Scientist: The target is a bacterial pentapeptide repeat-containing protein: MKLENKKDTLTVSCSYLPNSTFQRCDLTGMKMNDVNLKGMEIKDANLSELVIDGAQIGGAYIKNIGLPPEGHPLYDPNNIVQSPLKFENCDLNNSKITNCNLSNMEIDGCNITGMKINGISIEDLLKEYNSK

The starting nanobody, numbered sequentially: QVQLVETGGGSVQAGDSLTLSCAASERSLSEYIVGWYRQVPGKEREPVAALRDYDGYTNYADSVEGRFTISRDNAKNTMYLRMSSLKPEDTAVYYCAAFEGDNYAEWKIYWGQGTQVTVSS

In silico complex, binder last:
Amino acid sequence: MKLENKKDTLTVSCSYLPNSTFQRCDLTGMKMNDVNLKGMEIKDANLSELVIDGAQIGGAYIKNIGLPPEGHPLYDPNNIVQSPLKFENCDLNNSKITNCNLSNMEIDGCNITGMKINGISIEDLLKEYNSK
Amino acid sequence: QVQLVETGGGSVQAGDSLTLSCAASERSLSEYIVGWYRQVPGKEREPVAALRDYDGYTNYADSVEGRFTISRDNAKNTMYLRMSSLKPEDTAVYYCAAFEGDNYAEWKIYWGQGTQVTVSS
């Protein structure tokens, strides 16, 4: 099934639609409820205000997140700061964060057993700080 | 690969209007973010306007906002730059451009040959 040049709302339920594609579409406000999206790939998208709640995301690879840089045709000099992300009540054990801007990031109320930053145990650093 | 040809340049007086056209062939303009750039001799090309087809989003340089309008006609596979309230500072070679890439880290530009616009005071 192909839909081209449509200007309407799409509603799909109780359907088997594996390997579906959306390209060059305005899908603002899309809602996915009780769906199997294993292996989904999202490229070159505006996902501002994304909500993922109650999902299995094991093996997710998230990279190149940010606003269009200077030199890009969609660059907006009046909007150069991405709104902060929130991760809440998530199982992130054994995960890696590399080559990211984490300035002003706060980690609160989390299990940090075995957590390291650049190979340094965070538990050990906090223990040292608290002994002062 | 998309091929782009600009027309409609010329000499006008300050305060006049002029419309540039960019005809595309080999590929549909709807497959690209499209735009206009301009270049004054001795300076780098600078962006003027950009248009994304599927939602009609536009972006303009501050120096032309409110005076220039980018548009397209997909049936003719042609885009336009309507320039009004022209100033001597708008004198330049104008280039149309088509942008290819599906993420912000990897993209490239296909250029037209350019058309001269000259605005006399």

Colleague: All structures and outcomes here are computed rather than measured, so every statement about binding is a prediction.

Scientist: What does Ser30Arg + Phe99Thr + Tyr104Phe do to the nanobody?

Colleague: It is predicted to boost binding and becomes the baseline. In CDR3, Tyr104 only grazes the target's Pro68 and Pro69, whereas Phe104 rests against Pro68 and His72. Losing the hydroxyl may suit that ring-rich surface. The smaller Thr99 keeps contact with target Pro73, and CDR1's Arg30 just brushes target Asn5 and Arg24. No single change can take the credit.

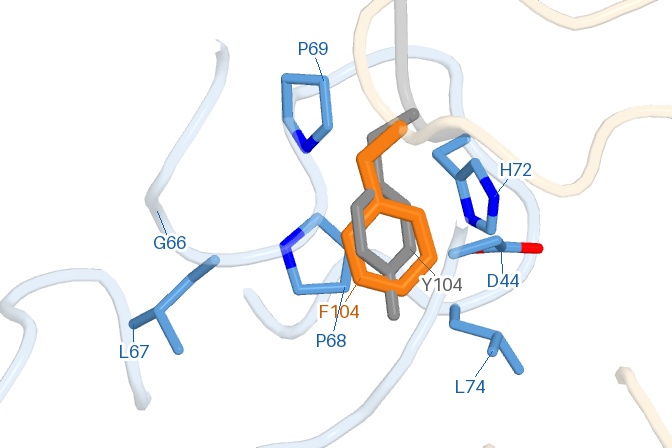
Tyr104Phe near target Pro68, Pro69 and His72, with the old side chain gray, the new one orange and target residues blue. Each close-up shows one of several predicted models, with close polar atoms joined by dashes; the description keeps to bonds found in a majority of the models.

Scientist: How about Arg30Tyr + Phe104Tyr?

Colleague: That ranks lower, so the baseline stays. Tyr30 gains a backbone hydrogen bond to target Arg24, and Tyr104 leaves His72 to lie along the target's Asn64 and Gly66 through Pro68. The contacts don't readily explain the drop.

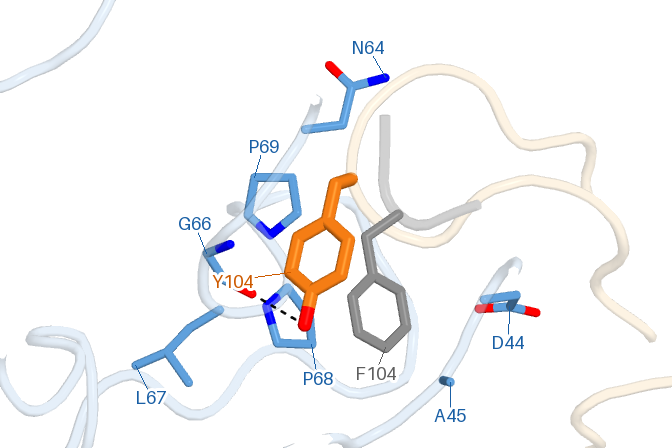
Phe104Tyr beside target Asn64, Gly66, Leu67 and Pro68.

Scientist: And Arg30Asp + Tyr54Asp + Asn103Gly?

Colleague: The design ranks far lower, with no reliable binding position. In the baseline, CDR2's Tyr54 lies across the target's Arg24, Cys25 and Asp26, while Arg30 and CDR3's Asn103 make only glancing contact. Replacing that broad ring with a short acid near Asp26 is a plausible cause.

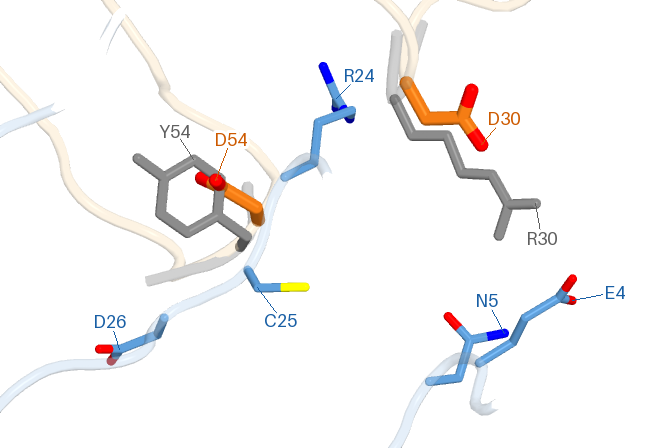
Tyr54Asp and Arg30Asp near target Asn5, Arg24, Cys25 and Asp26.

Scientist: What happens with Ala50Ser + Thr99Met + Phe104Tyr?

Colleague: It is predicted to diminish binding sharply, and the placement becomes uncertain. CDR2's Ala50 and CDR3's Thr99 both touch target Pro73 in the baseline. A new hydroxyl and a longer side chain might disturb that fit, though Tyr104 could also contribute.

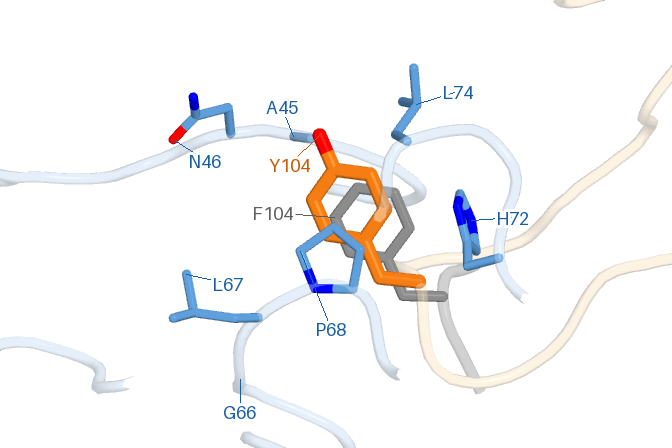
Phe104Tyr near target Gly66, Leu67, Pro68 and His72.

Scientist: Where does Asn59Arg + Ala105Val land?

Colleague: It ranks higher and is the new baseline. CDR2's Asn59 offers a hydrogen bond to the target's Tyr75 backbone. Arg59 keeps it, lies along Leu74 through Asp76, and forms a salt bridge with Asp76. Its reach and positive charge probably help. CDR3's Val105 touches target Asn64 as alanine does, while the nanobody's Asp102 loses contact with target Asp44.

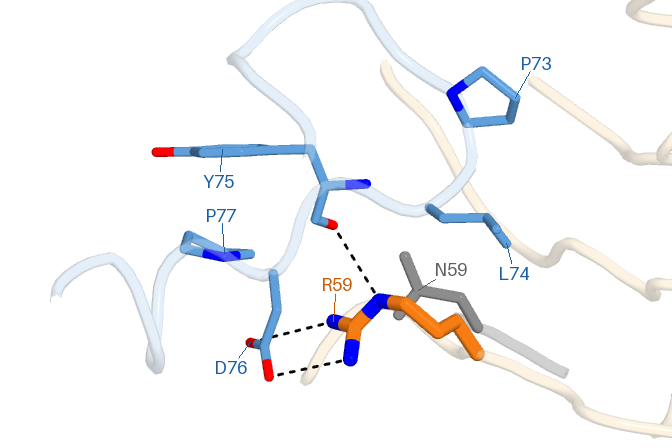
Asn59Arg beside target Leu74, Tyr75 and Asp76.

Scientist: Next, Ala50Pro + Tyr54Leu + Asn103Asp?

Colleague: This ranks much lower, without a dependable model of the complex. Proline could distort the strand facing target Pro73, leucine lacks Tyr54's flat face, and Asp103 puts negative charge near target Asp44. Any of these could matter.

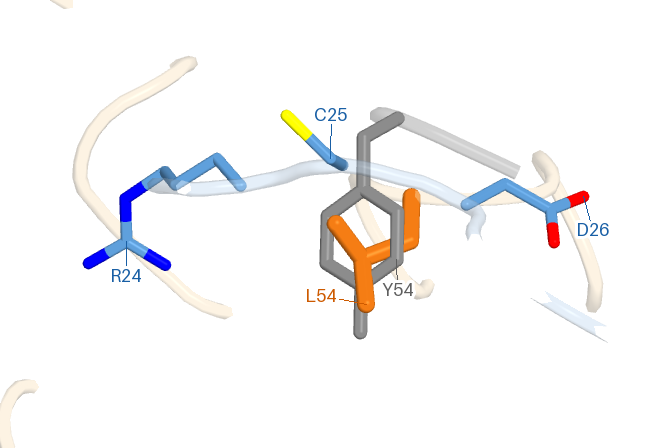
Tyr54Leu by target Arg24, Cys25 and Asp26.

Scientist: What about Asp102Tyr + Asn103Tyr + Phe104Arg, all in CDR3?

Colleague: They are predicted to diminish binding. All three new residues make backbone hydrogen bonds with target Asp44, and Arg104 adds a salt bridge there. But Asp102's salt bridge to target Lys43 goes, as does Phe104's contact with the target's Gly66, Pro68 and Pro69. The nanobody's Asp55 and Asp62 lose contacts too. Apparently the gains around Asp44 don't cover the losses.

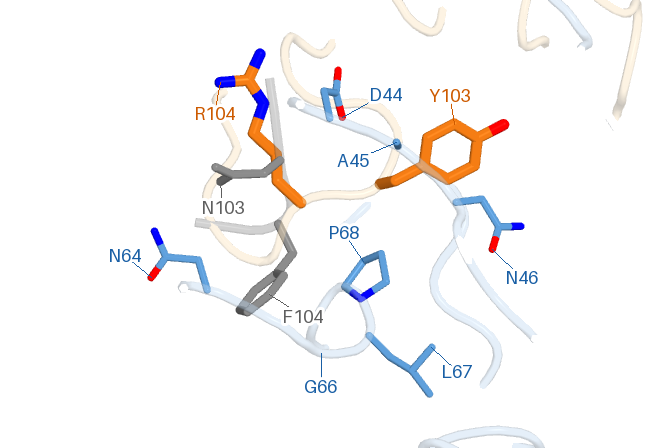
Phe104Arg and Asn103Tyr near target Asp44, Ala45 and Asn46.

Scientist: How does Tyr54Ala + Arg59Lys fare?

Colleague: It ranks far below the baseline, and no convincing arrangement emerges. Alanine removes the ring covering target Arg24 through Asp26. Lysine keeps the charge but may not bridge target Tyr75 and Asp76 as arginine's branched tip can. The effects can't be separated.

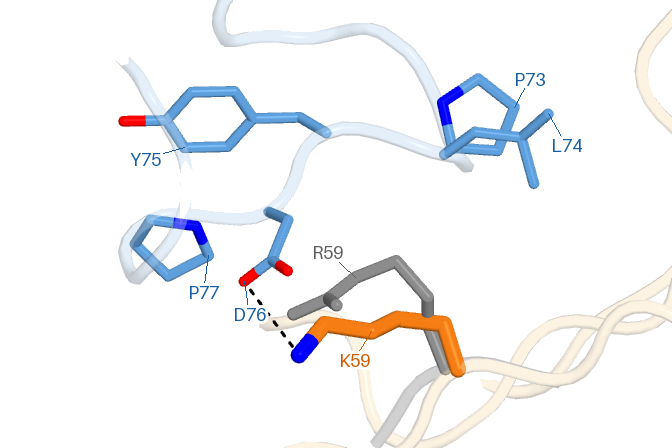
Arg59Lys near target Leu74, Tyr75 and Asp76.

Scientist: And Glu31Leu + Gly101Phe + Asn103Leu?

Colleague: Predicted binding falls steeply, with no trustworthy placement. In the baseline, CDR1's Glu31 leans on target Arg24, and CDR3's Gly101 and Asn103 skim target Asp44. Bulky, greasy side chains probably suit these charged neighbors poorly.

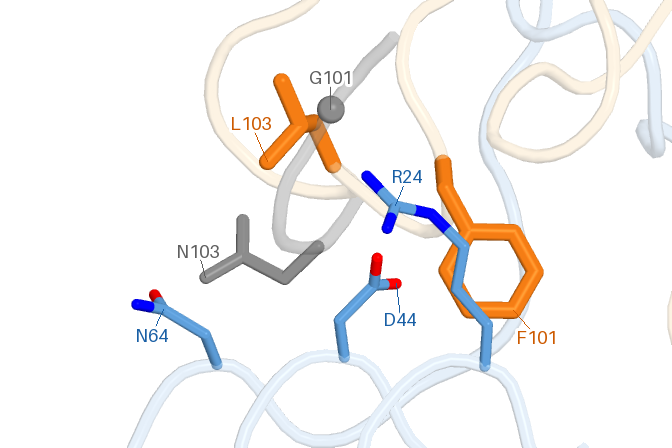
Asn103Leu and Gly101Phe, overlaid on the baseline's pose, near target Arg24, Asp44 and Asn64.

Scientist: What comes of Ile33Gln + Arg59Phe + Trp107Gln?

Colleague: That design ranks far lower, and its position is unresolved. CDR1's Ile33 normally meets the target's Pro73 and Leu74, and CDR3's Trp107 covers Pro69, Gly71 and His72. Glutamines offer less nonpolar surface, and Phe59 cannot form a salt bridge, so the hold on this target loop may weaken in several places.

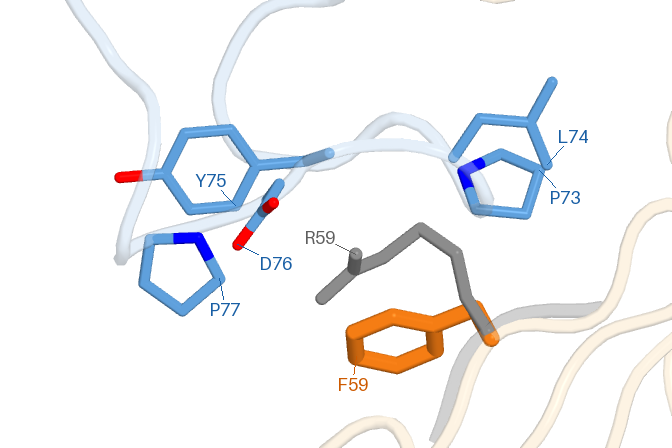
Arg59Phe, overlaid on the baseline's pose, near target Leu74, Tyr75 and Asp76.

Scientist: How about Val34Ile + Gly101Thr + Asp102Lys?

Colleague: The combination is predicted to boost binding, and it carries forward as the baseline. Thr101 hydrogen-bonds to target Asp44, which glycine only skims, so a small hydroxyl may suit this spot. Lys102 gives up the salt bridge to target Lys43, only brushing it and Asp44, and the nanobody's Ala50 leaves target Pro73. CDR1's Ile34, like valine, has no consistent target contact.

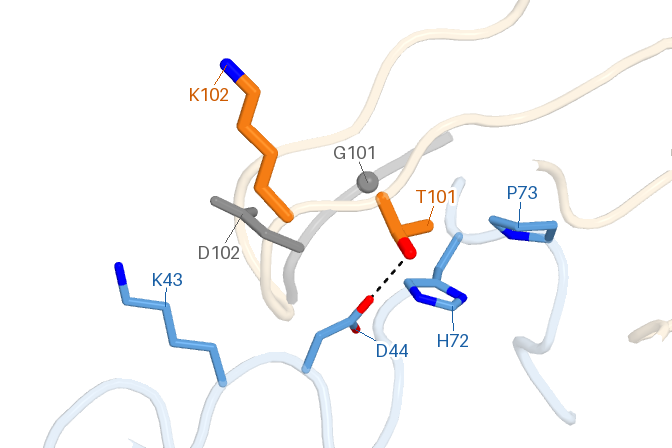
Asp102Lys and Gly101Thr beside target Lys43 and Asp44.

Scientist: Then Tyr54Leu + Phe104Gly + Trp107Leu?

Colleague: It ranks much lower. Leu54 loses target Arg24. Gly104 trades contact with the target's Gly66 and Leu67 for a backbone hydrogen bond to Asp44. Leu107 keeps tryptophan's neighbors but cannot supply its hydrogen bond to the target's Gly71 backbone. The nanobody's Arg30 and Glu31 also lose contacts. New bonds elsewhere seemingly can't replace three aromatic side chains.

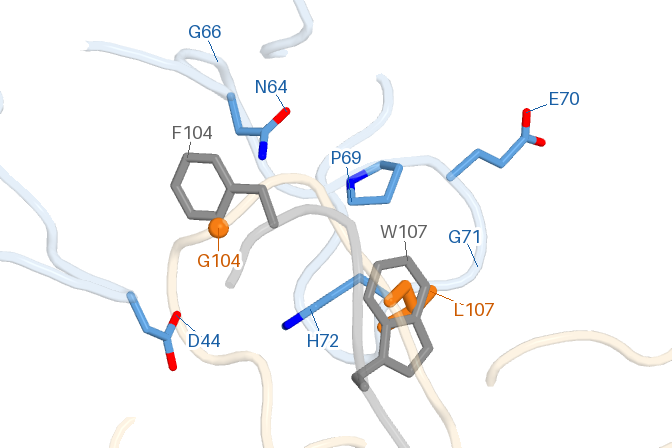
Trp107Leu and Phe104Gly near target Asp44, Gly66, Pro69, Gly71 and His72.

Scientist: What does Arg59Asn + Thr99Phe + Thr101Gly do?

Colleague: Restoring those starting residues is predicted to diminish binding greatly. Asn59 only grazes the target's Pro73 and Tyr75, losing the hydrogen bond and salt bridge. Gly101 loses the bond to target Asp44, and Trp107 its bond to target Gly71. Phe99 adds contact with target His72, but the polar losses probably outweigh it.

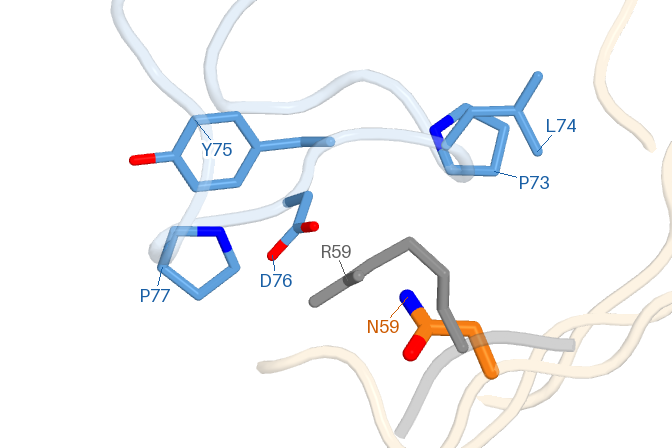
Arg59Asn near target Pro73, Tyr75 and Asp76.

Scientist: And Glu31Asp + Tyr54His?

Colleague: The pair ranks lower. Asp31 turns simple contact with target Arg24 into a salt bridge, and the nanobody's Asp55 no longer sits close to the like-charged target Asp26. Yet His54 covers only the target's Arg24 and Cys25, missing Asp26, which suggests the larger ring fits better.

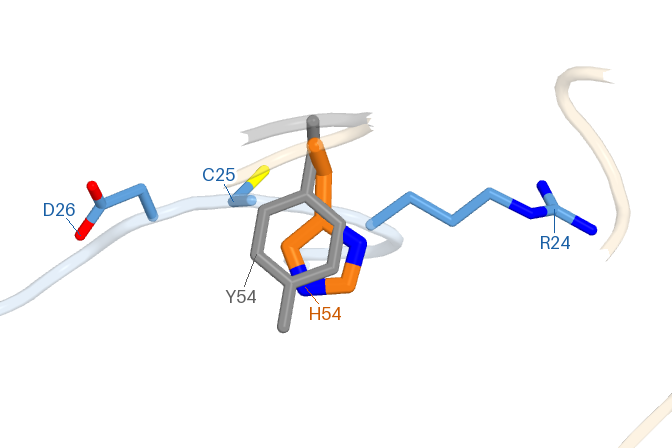
Tyr54His by target Arg24, Cys25 and Asp26.

Scientist: What about Tyr54Arg + Thr99Ser?

Colleague: The baseline ranks far higher than this design. Arg54 touches only target Arg24, a like charge, while Ser99 still meets target Pro73. CDR3 gains contacts with the target's His72 and Pro73, but Glu31 leaves target Arg24, and Arg59 loses target Leu74 and its bond to Tyr75. The disturbance seems to spread across the interface.

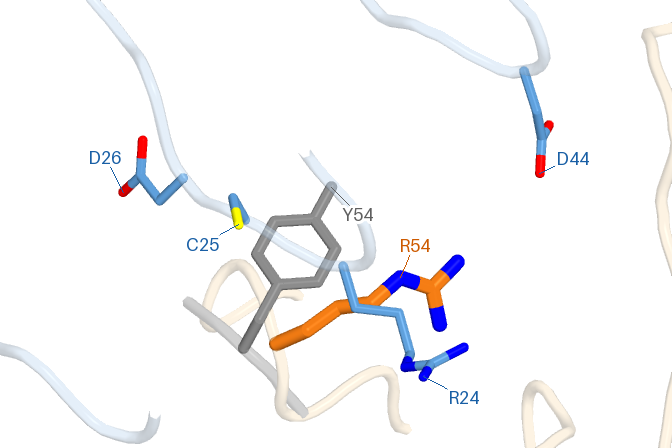
Tyr54Arg near target Arg24, Cys25 and Asp26.

Scientist: How does Arg59Tyr + Ile109Phe compare?

Colleague: It is predicted to diminish binding. Tyr59 rests on the target's Asp76 and Pro77 but loses the salt bridge and the Tyr75 hydrogen bond, the likelier cause. CDR3's Phe109, like isoleucine, hardly reaches the target.

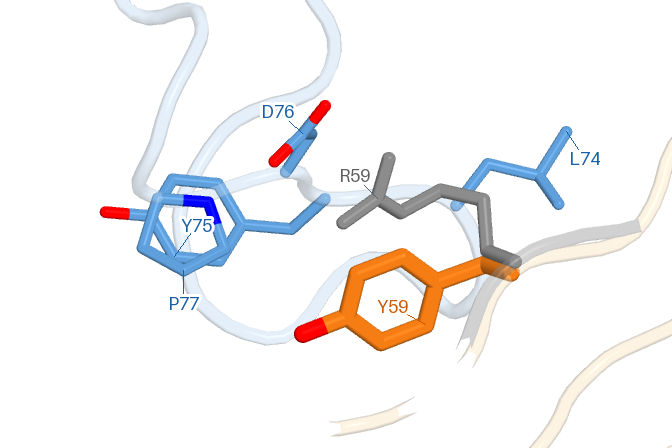
Arg59Tyr beside target Tyr75, Asp76 and Pro77.

Scientist: Which design is best overall?

Colleague: The one carrying Ser30Arg + Val34Ile + Asn59Arg + Phe99Thr + Gly101Thr + Asp102Lys + Tyr104Phe + Ala105Val. It ranks far higher than the start, with moderate confidence in its modeled interface.

Its sequence is: QVQLVETGGGSVQAGDSLTLSCAASERSLREYIIGWYRQVPGKEREPVAALRDYDGYTRYADSVEGRFTISRDNAKNTMYLRMSSLKPEDTAVYYCAATETKNFVEWKIYWGQGTQVTVSS

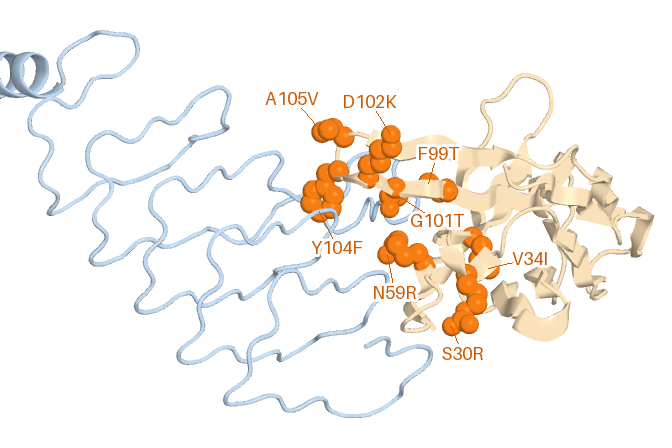
The whole final complex, with the target pale blue, the nanobody pale orange and side chains differing from the start as orange spheres.

Scientist: So what does this target want from a binder?

Colleague: The predictions favor a broad hold on the target loop from Gly66 to Asp76. Arg59 supplies a long, positive side chain for the Tyr75 backbone and Asp76. Trp107 provides a large ring and a hydrogen bond to Gly71, and Phe104 adds nonpolar contact with Gly66 and Leu67. Ile33 and Tyr57 meet target Leu74, while compact Thr99 touches Pro73.

Away from that loop, they favor Tyr54's broad ring across target Arg24 through Asp26, and a small hydrogen-bond donor, Thr101, for target Asp44.

They disfavor replacing Tyr54, Arg59 or Trp107, placing greasy bulk near Asp44, and trading aromatic contact for extra polar bonds. Every design combines changes, so these single-position preferences remain inferences.